Client: The target is an ester cyclase from Actinomycetota, with this sequence: MSEDNKRLVRRALEEMYGQGDVALADEVVHADFVDHEPGHPSGPTGAESVKQTVQRLRSSFGDLRFDVQDEIAEGDKVVQRVIMSGRHTGPLMGSEPTGREFAVRHVYIWRIAEGKIVEHWGIRDDLGHLHQLGLLGASG

The starting design is a 68-residue minibinder: MELSEEDLKEQFYYFIRILKNNDAADKLKDYFGFDDLDEMYEAFEKDPKKFSKEFSANMTELLESLLQ

The two are predicted to dock like this:
């Protein structure tokens, strides 16, 4: 039901992605999981896809945090309006870490099946992110 | 210095995602000289290291120029 679905995706976002609890992926991610906004389209599927994404994010960013601003559930989907924040502590796009803090606005859409996360769509402010880190020029 | 094949793929698809979300992916295709995006994706998947000099040098500088 919708409240259970909200609880599931909130836990996944805050604990799995935010705190790096990759073992949680084996519990909450469906074997058929597909991410429609992957950074690695030829990469693994299912729980391994999520683990790879978590490891990638945490290799570039320290103090990573996801603050849910709004959360709407209907049917088998949950939509979250999120602020992703952190600090640029590792390599990103060939650049050395800048040490700069960031806070960017994202929207995530999750589909739930059999009590597990089975699909993900994301709208991410990647240019705003790179701009905040000083990796784009003044025009950005 | 030299990125692993896996790192090259990560950087390329992140770069592509940014360009697609800003209606600029065709500019990258044109930069590399391909007729369409699928042809570019296939060429990259077949030999990622062929593209490595472009992605090792100044990916953010290239990104900026394509978003102009």
């Amino acid at each position: 039901m919708s409240e259970d679905n909200k609880r599931l995706v909130r836990r996944a976002l805050e604990e799995m992605y935010g705190q790096g609890d990759v073992a949680l992926a084996d519990e909450v991610v469906h074997a058929d999981f597909v991410d429609h906004e992957p950074g690695h389209p030829s990469g693994p599927t299912g729980a391994e896809s999520v683990k790879q994404t978590v490891q990638r994010l945490r290799s570039s960013f320290g103090d990573l945090r996801f603050d849910v601003q709004d959360e709407i559930a209907e049917g088998d989907k949950v939509v979250q309006r999120v602020i992703m924040s952190g600090r640029h502590t590792g390599p990103l796009m060939g650049s050395e870490p800048t040490g700069r803090e960031f806070a960017v606005r994202h929207v995530y859409i999750w589909r739930i099946a059999e009590g597990k996360i089975v699909e993900h769509w994301g709208i991410r402010d990647d240019l705003g992110h790179l701009h905040q880190l000083g990796l784009l020029g003044a025009s950005g | 210095m030299e990125l692993s094949e896996e790192d090259l793929k990560e950087q390329f698809y992140y770069f592509i995602r940014i360009l697609k979300n800003n209606d600029a992916a065709d500019k990258l295709k044109d930069y590399f000289g391909f007729d369409d995006l699928d042809e570019m994706y296939e060429a990259f998947e077949k030999d990622p290291k062929k593209f490595s000099k472009e992605f090792s040098a100044n990916m953010t500088e290239l990104l900026e120029s394509l978003l102009q």

How does it sit on the target?

Consultant: The binder is largely helical, but it has no reliable placement on the target. All structures and binding effects discussed here are computed predictions, not experimental observations.

Client: Each variant builds on the running best, for now the starting design. What do the binder substitutions E10M, Q11R and E64V do?

Consultant: Together they are predicted to strengthen binding, and this becomes the running best. In the binder's first helix, M10 now rests against target H40 and M93, while R11 lies along target M93 and hydrogen-bonds to its backbone and to S95. V64, in the fourth helix, makes no lasting contact. The first two look like the useful changes, but none is isolated.

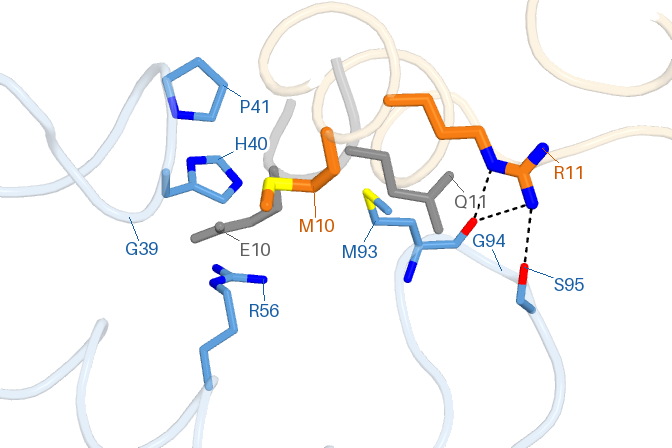
E10M and Q11R near target H40, M93 and S95, with old side chains gray, new ones orange and target residues blue. Throughout, dashed lines are the polar contacts of just the one model drawn; the description keeps to bonds found in a majority of the models.

Client: What about L67A, in the fourth helix?

Consultant: The predicted effect is strongly positive, and A67 is carried forward. Both leucine and alanine touch target L127, but contacts shift elsewhere. Binder R11 gains a hydrogen bond to the backbone of target A138, binder S56 meets target G140, and binder T60 moves from target L136 to G137. Removing leucine's bulk may let the binder settle better against that loop.

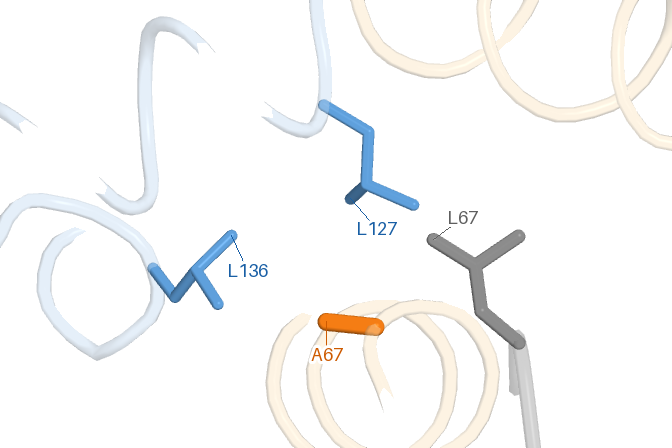
L67A near target L127 and L136, with the old binder laid onto the new pose.

Client: And M10E, R11Q and N21Q, all in the first helix?

Consultant: This variant is expected to be a much weaker binder and is set aside. E10 loses methionine's contacts with target H40 and M93 and only grazes R56. Q11 still touches target M93 but lacks all of arginine's hydrogen bonds. Where N21 merely brushed target R124, Q21 hydrogen-bonds to target E37 and the G122 backbone, apparently too little compensation.

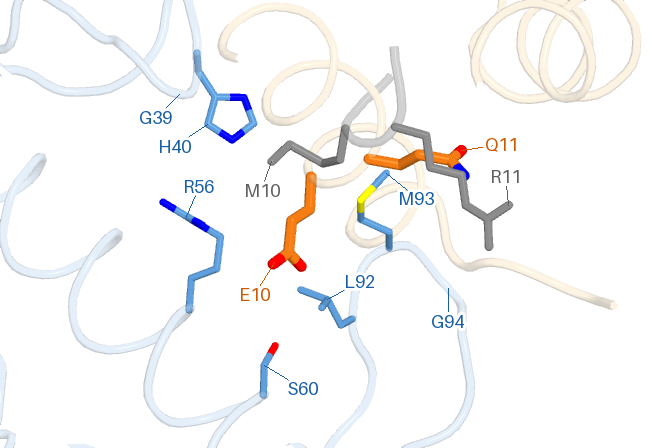
R11Q and M10E near target H40, R56 and M93.

Client: Does D35V, in a binder loop, matter?

Consultant: Predicted binding is essentially unchanged, so D35 stays. Neither side chain keeps in touch with the target, which probably explains why removing the charge makes little difference.

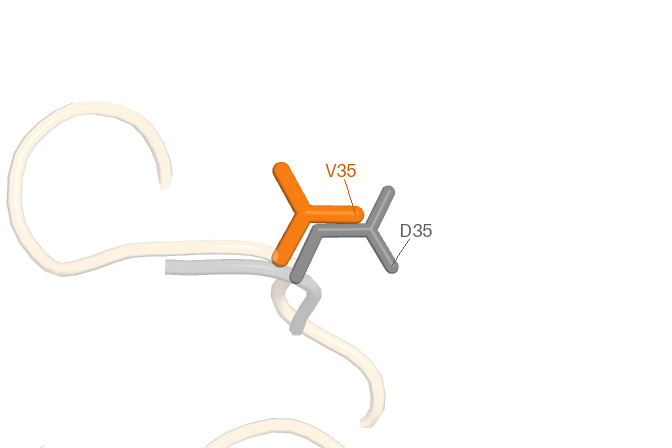
D35V, with no target residue near enough to draw.

Client: How does V64I fare in the fourth helix?

Consultant: It is predicted to bind about equally well, and V64 remains. In the running best, valine now lies against target L136, and isoleucine does the same. The extra carbon seems to add nothing to this hydrophobic contact.

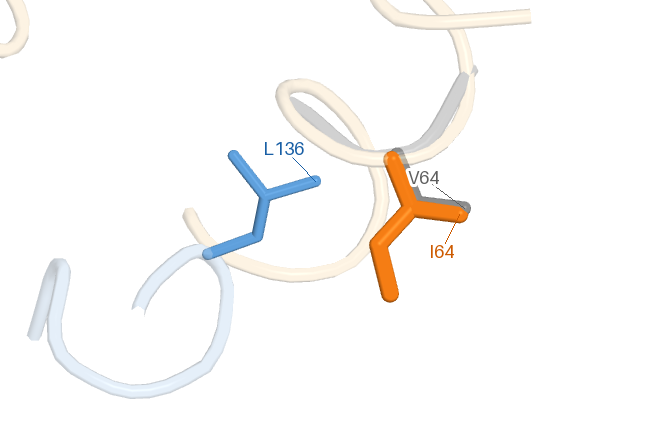
V64I beside target L136.

Client: What happens with D7Y, early in the first helix?

Consultant: It is predicted to weaken binding greatly and is not kept. D7 fits against target M93 and G94 and hydrogen-bonds to the G94 backbone. With tyrosine, the binder can no longer be placed with confidence. A large aromatic ring may not fit where a short polar side chain approaches the backbone so closely.

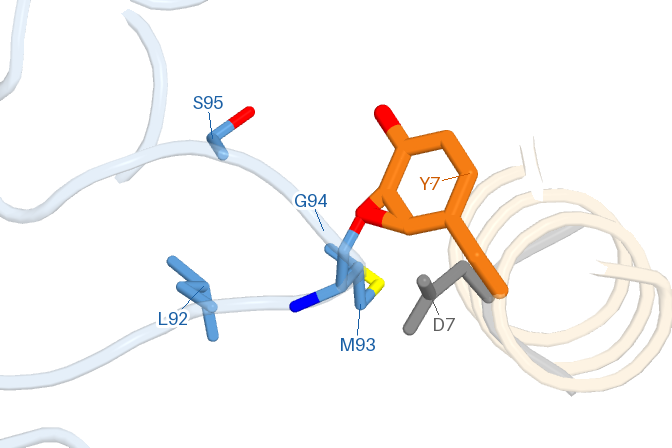
D7Y near target L92, M93, G94 and S95.

Client: And L63V, in the fourth helix?

Consultant: The predicted effect is strongly negative, so L63 stays. Leucine reaches target L127, whereas the shorter valine finds no stable partner. Binder A67 also loses target L127, and binder R11 loses its hydrogen bond to target A138. Leucine's reach may help seat the binder as a whole.

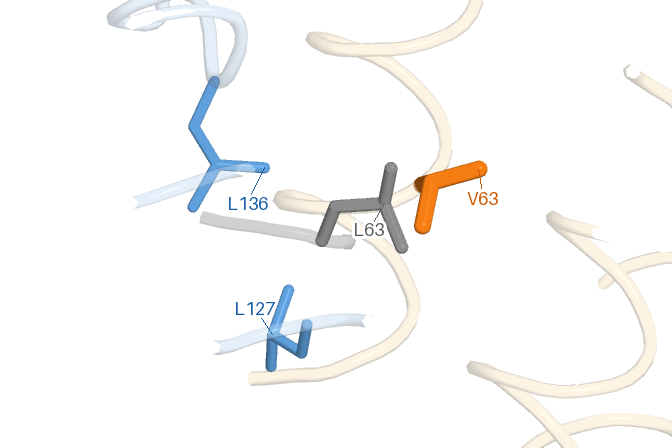
L63V near target L127 and L136.

Client: What does R11S do in the first helix?

Consultant: This variant is predicted to bind worse and is dropped. Arginine spans two target loops, hydrogen-bonding to S95 and the backbones of M93 and A138. Serine only skims target M93, which binder M10 also stops touching. Although serine can hydrogen-bond, it appears too short to bridge these loops.

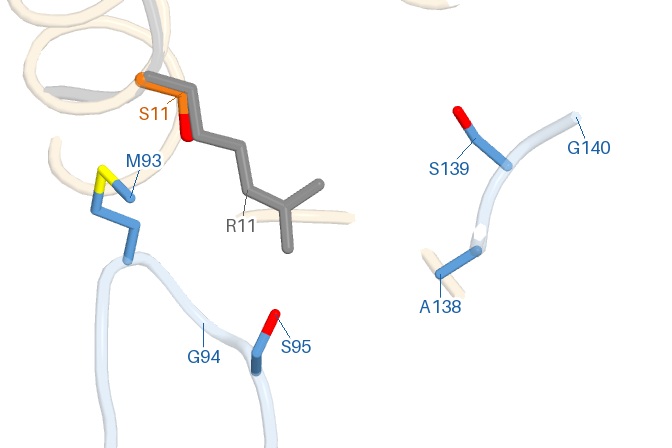
R11S near target M93, S95 and A138.

Client: And R11M at the same position?

Consultant: It is predicted to bind far worse, so R11 stays. Methionine preserves the packing against target M93 but makes none of the hydrogen bonds, and binder S56 loses target G140. Taken with serine, this suggests that the position needs both length and hydrogen-bond donors. The contacts do not clearly explain why methionine fares worse than serine.

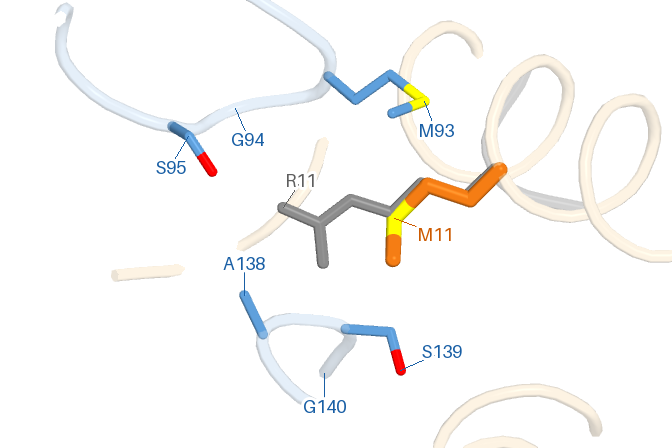
R11M near target M93, S95, A138 and G140.

Client: What about M10E with T60S and A67Q in the fourth helix?

Consultant: The combination is predicted to weaken binding sharply and is discarded. E10 forms a salt bridge with target R56 and retains M93, but loses H40. S60 has only glancing contacts where threonine rested on target G137, and Q67 trades target L127 for H131 and L136. No single substitution can be blamed, but the salt bridge does not rescue the set.

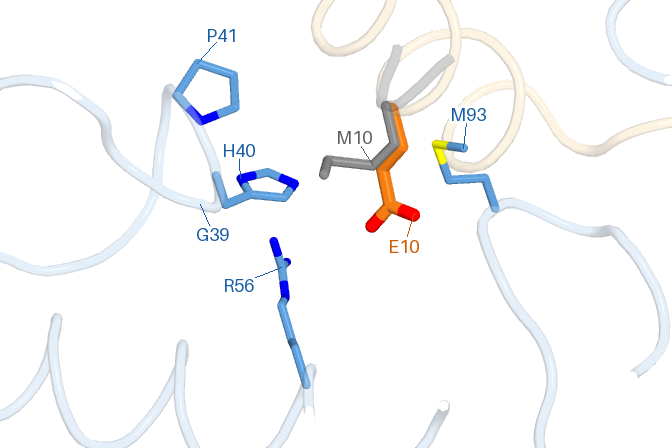
M10E near target H40, R56 and M93.

Client: How do D7N, V64I and A67D fare together?

Consultant: The predicted effect is neutral, and the running best stands. N7 reproduces aspartate's contacts, including the hydrogen bond to the target G94 backbone, so size and hydrogen bonding may matter more there than charge. I64 still touches target L136. D67 keeps target L127, adds L136 and hydrogen-bonds to H131, with no net benefit to the variant.

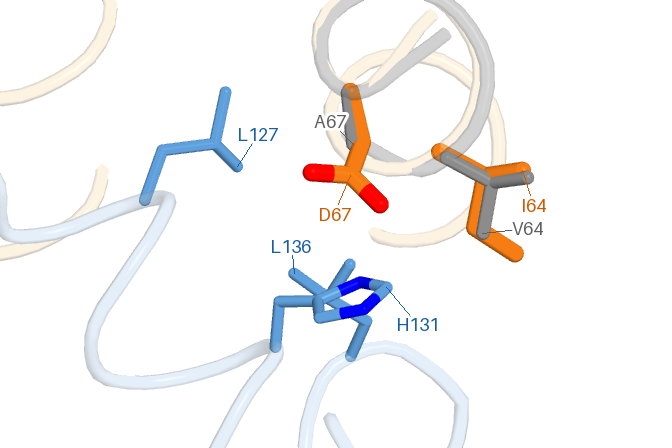
A67D and V64I near target L127, H131 and L136.

Client: And Y14T and N22H in the first helix, with Y41E in the third?

Consultant: This variant is expected to be a stronger binder, and all three are carried forward. T14 keeps tyrosine's contact with target D126 but gives up M93. H22 packs against target L127, which asparagine scarcely reached. Position 41 has no persistent contact either way. Binder M10 also gains target G39 and R56, and binder T60 hydrogen-bonds to the target G137 backbone, although binder Y13 loses target P38. The first helix may sit better, but the credit belongs to the group.

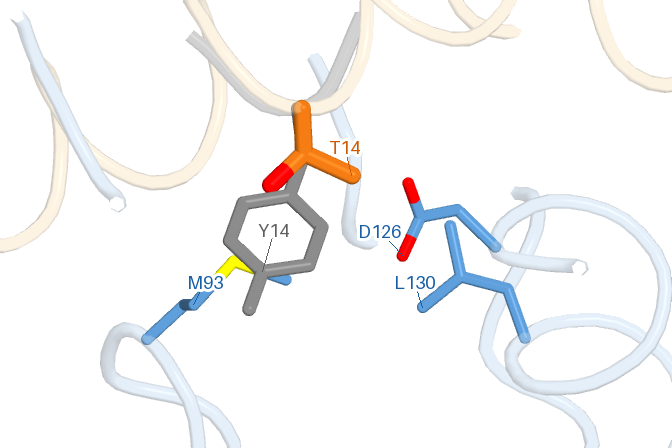
Y14T near target M93, D126 and L130.

Client: What about L3I in the binder's opening loop, with K9R and M10R in the first helix?

Consultant: The predicted effect is negative, and none is kept. I3 loses leucine's contact with target G94, and R9 loses lysine's packing against target H40 and hydrogen bond to S42. R10 gives up target G39 and H40 and brings a positive charge close to target R56. Binder E6 also loses target H40. Both repulsion and lost packing could contribute.

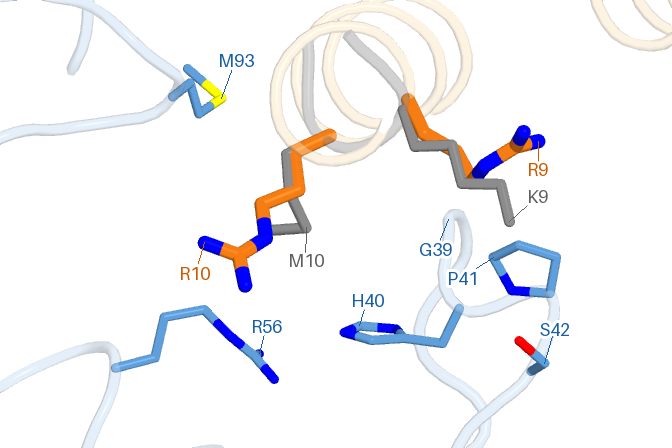
M10R and K9R near target H40, S42, R56 and M93.

Client: And M10E with S56A and T60N in the fourth helix?

Consultant: This variant is predicted to bind worse, leaving the running best in place. E10 again pairs with target R56 but loses G39 and H40. Binder A56 lacks serine's contact with target G140, and N60 loses threonine's packing and backbone hydrogen bond at target G137. Every variant that replaces M10 has lost ground, though always alongside other substitutions.

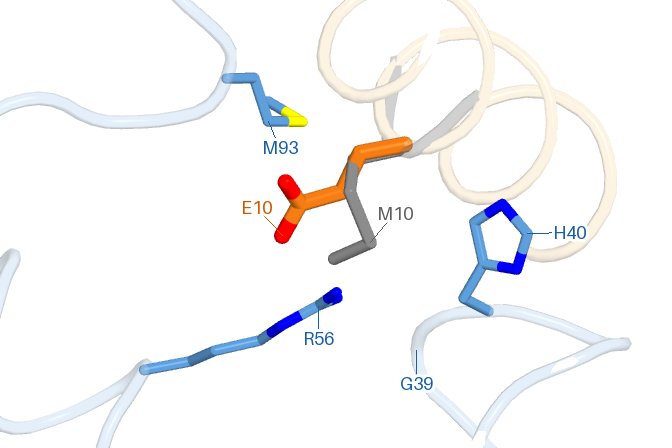
M10E near target G39, H40, R56 and M93.

Client: What does M1S do at the binder's N-terminus?

Consultant: It is predicted to strengthen binding and joins the running best. Neither methionine nor serine holds a contact with the target, so the contacts do not explain the gain.

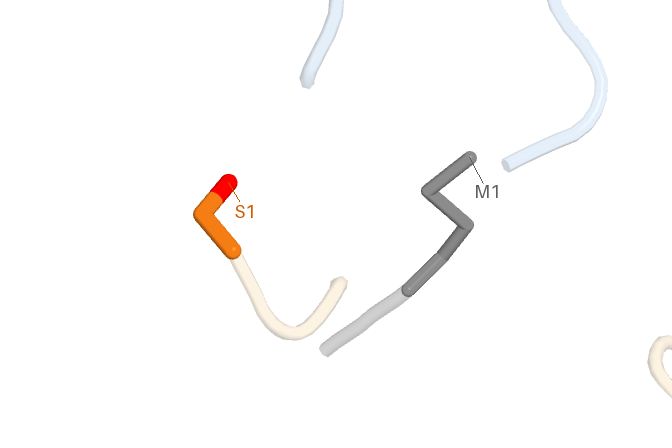
M1S, with the old binder laid onto the new pose and no target residue near enough to draw.

Client: And T60A, in the fourth helix?

Consultant: Predicted binding is about the same, so T60 stays. Threonine rests on target G137, while alanine only brushes L136 and G137. Binder R11 also loses its hydrogen bond to target A138 and its contact with S139, suggesting that these particular interactions are dispensable.

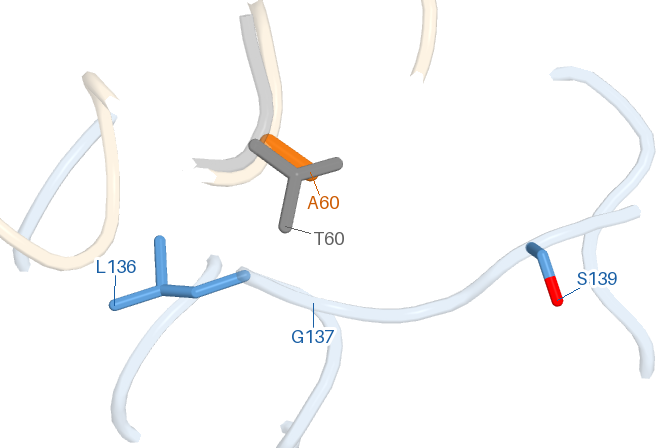
T60A near target L136, G137 and S139.

Client: Which design is best overall?

Consultant: The one carrying M1S, E10M, Q11R, Y14T, N22H, Y41E, E64V and L67A. It has a confidently modelled interface and is predicted to bind far better than the start: SELSEEDLKMRFYTFIRILKNHDAADKLKDYFGFDDLDEMEEAFEKDPKKFSKEFSANMTELLVSLAQ

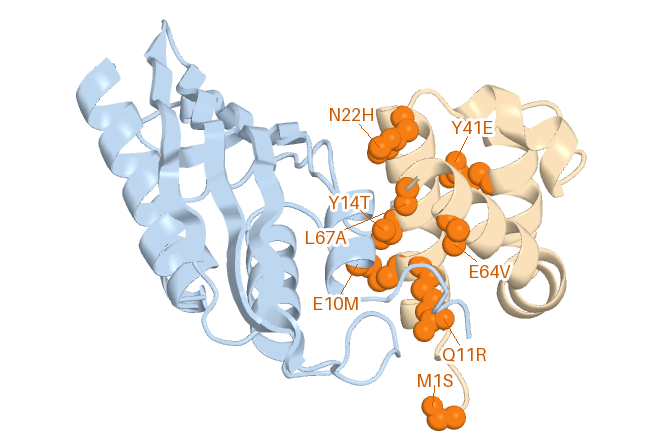
The whole final complex, with the target pale blue, the binder pale orange and side chains that differ from the start as orange spheres.

Client: So what does this target want from a binder?

Consultant: The predictions favor a first helix that engages the target loops around H40 and M93. That means a short hydrogen-bonding residue at binder position 7, aspartate or probably asparagine, and arginine at 11 to reach target S95 and the M93 backbone. At 10, flexible, uncharged methionine appears to suit the surface between target H40 and M93, though that evidence comes from combined substitutions. Binder E6 and R17 add modelled salt bridges to target R56 and D126 respectively, but neither is varied.

They also favor hydrophobic packing around target L127 and L136. Binder L63 supplies the reach, with a small alanine at 67 and valine or isoleucine at 64, while binder I18 and H22 meet target L127 from the first helix.

The predictions argue against a bulky ring at binder position 7, losing arginine's reach or hydrogen bonds at 11, shortening L63 and leucine at 67. More tentatively, they disfavor either charge at position 10, even when it offers a salt bridge.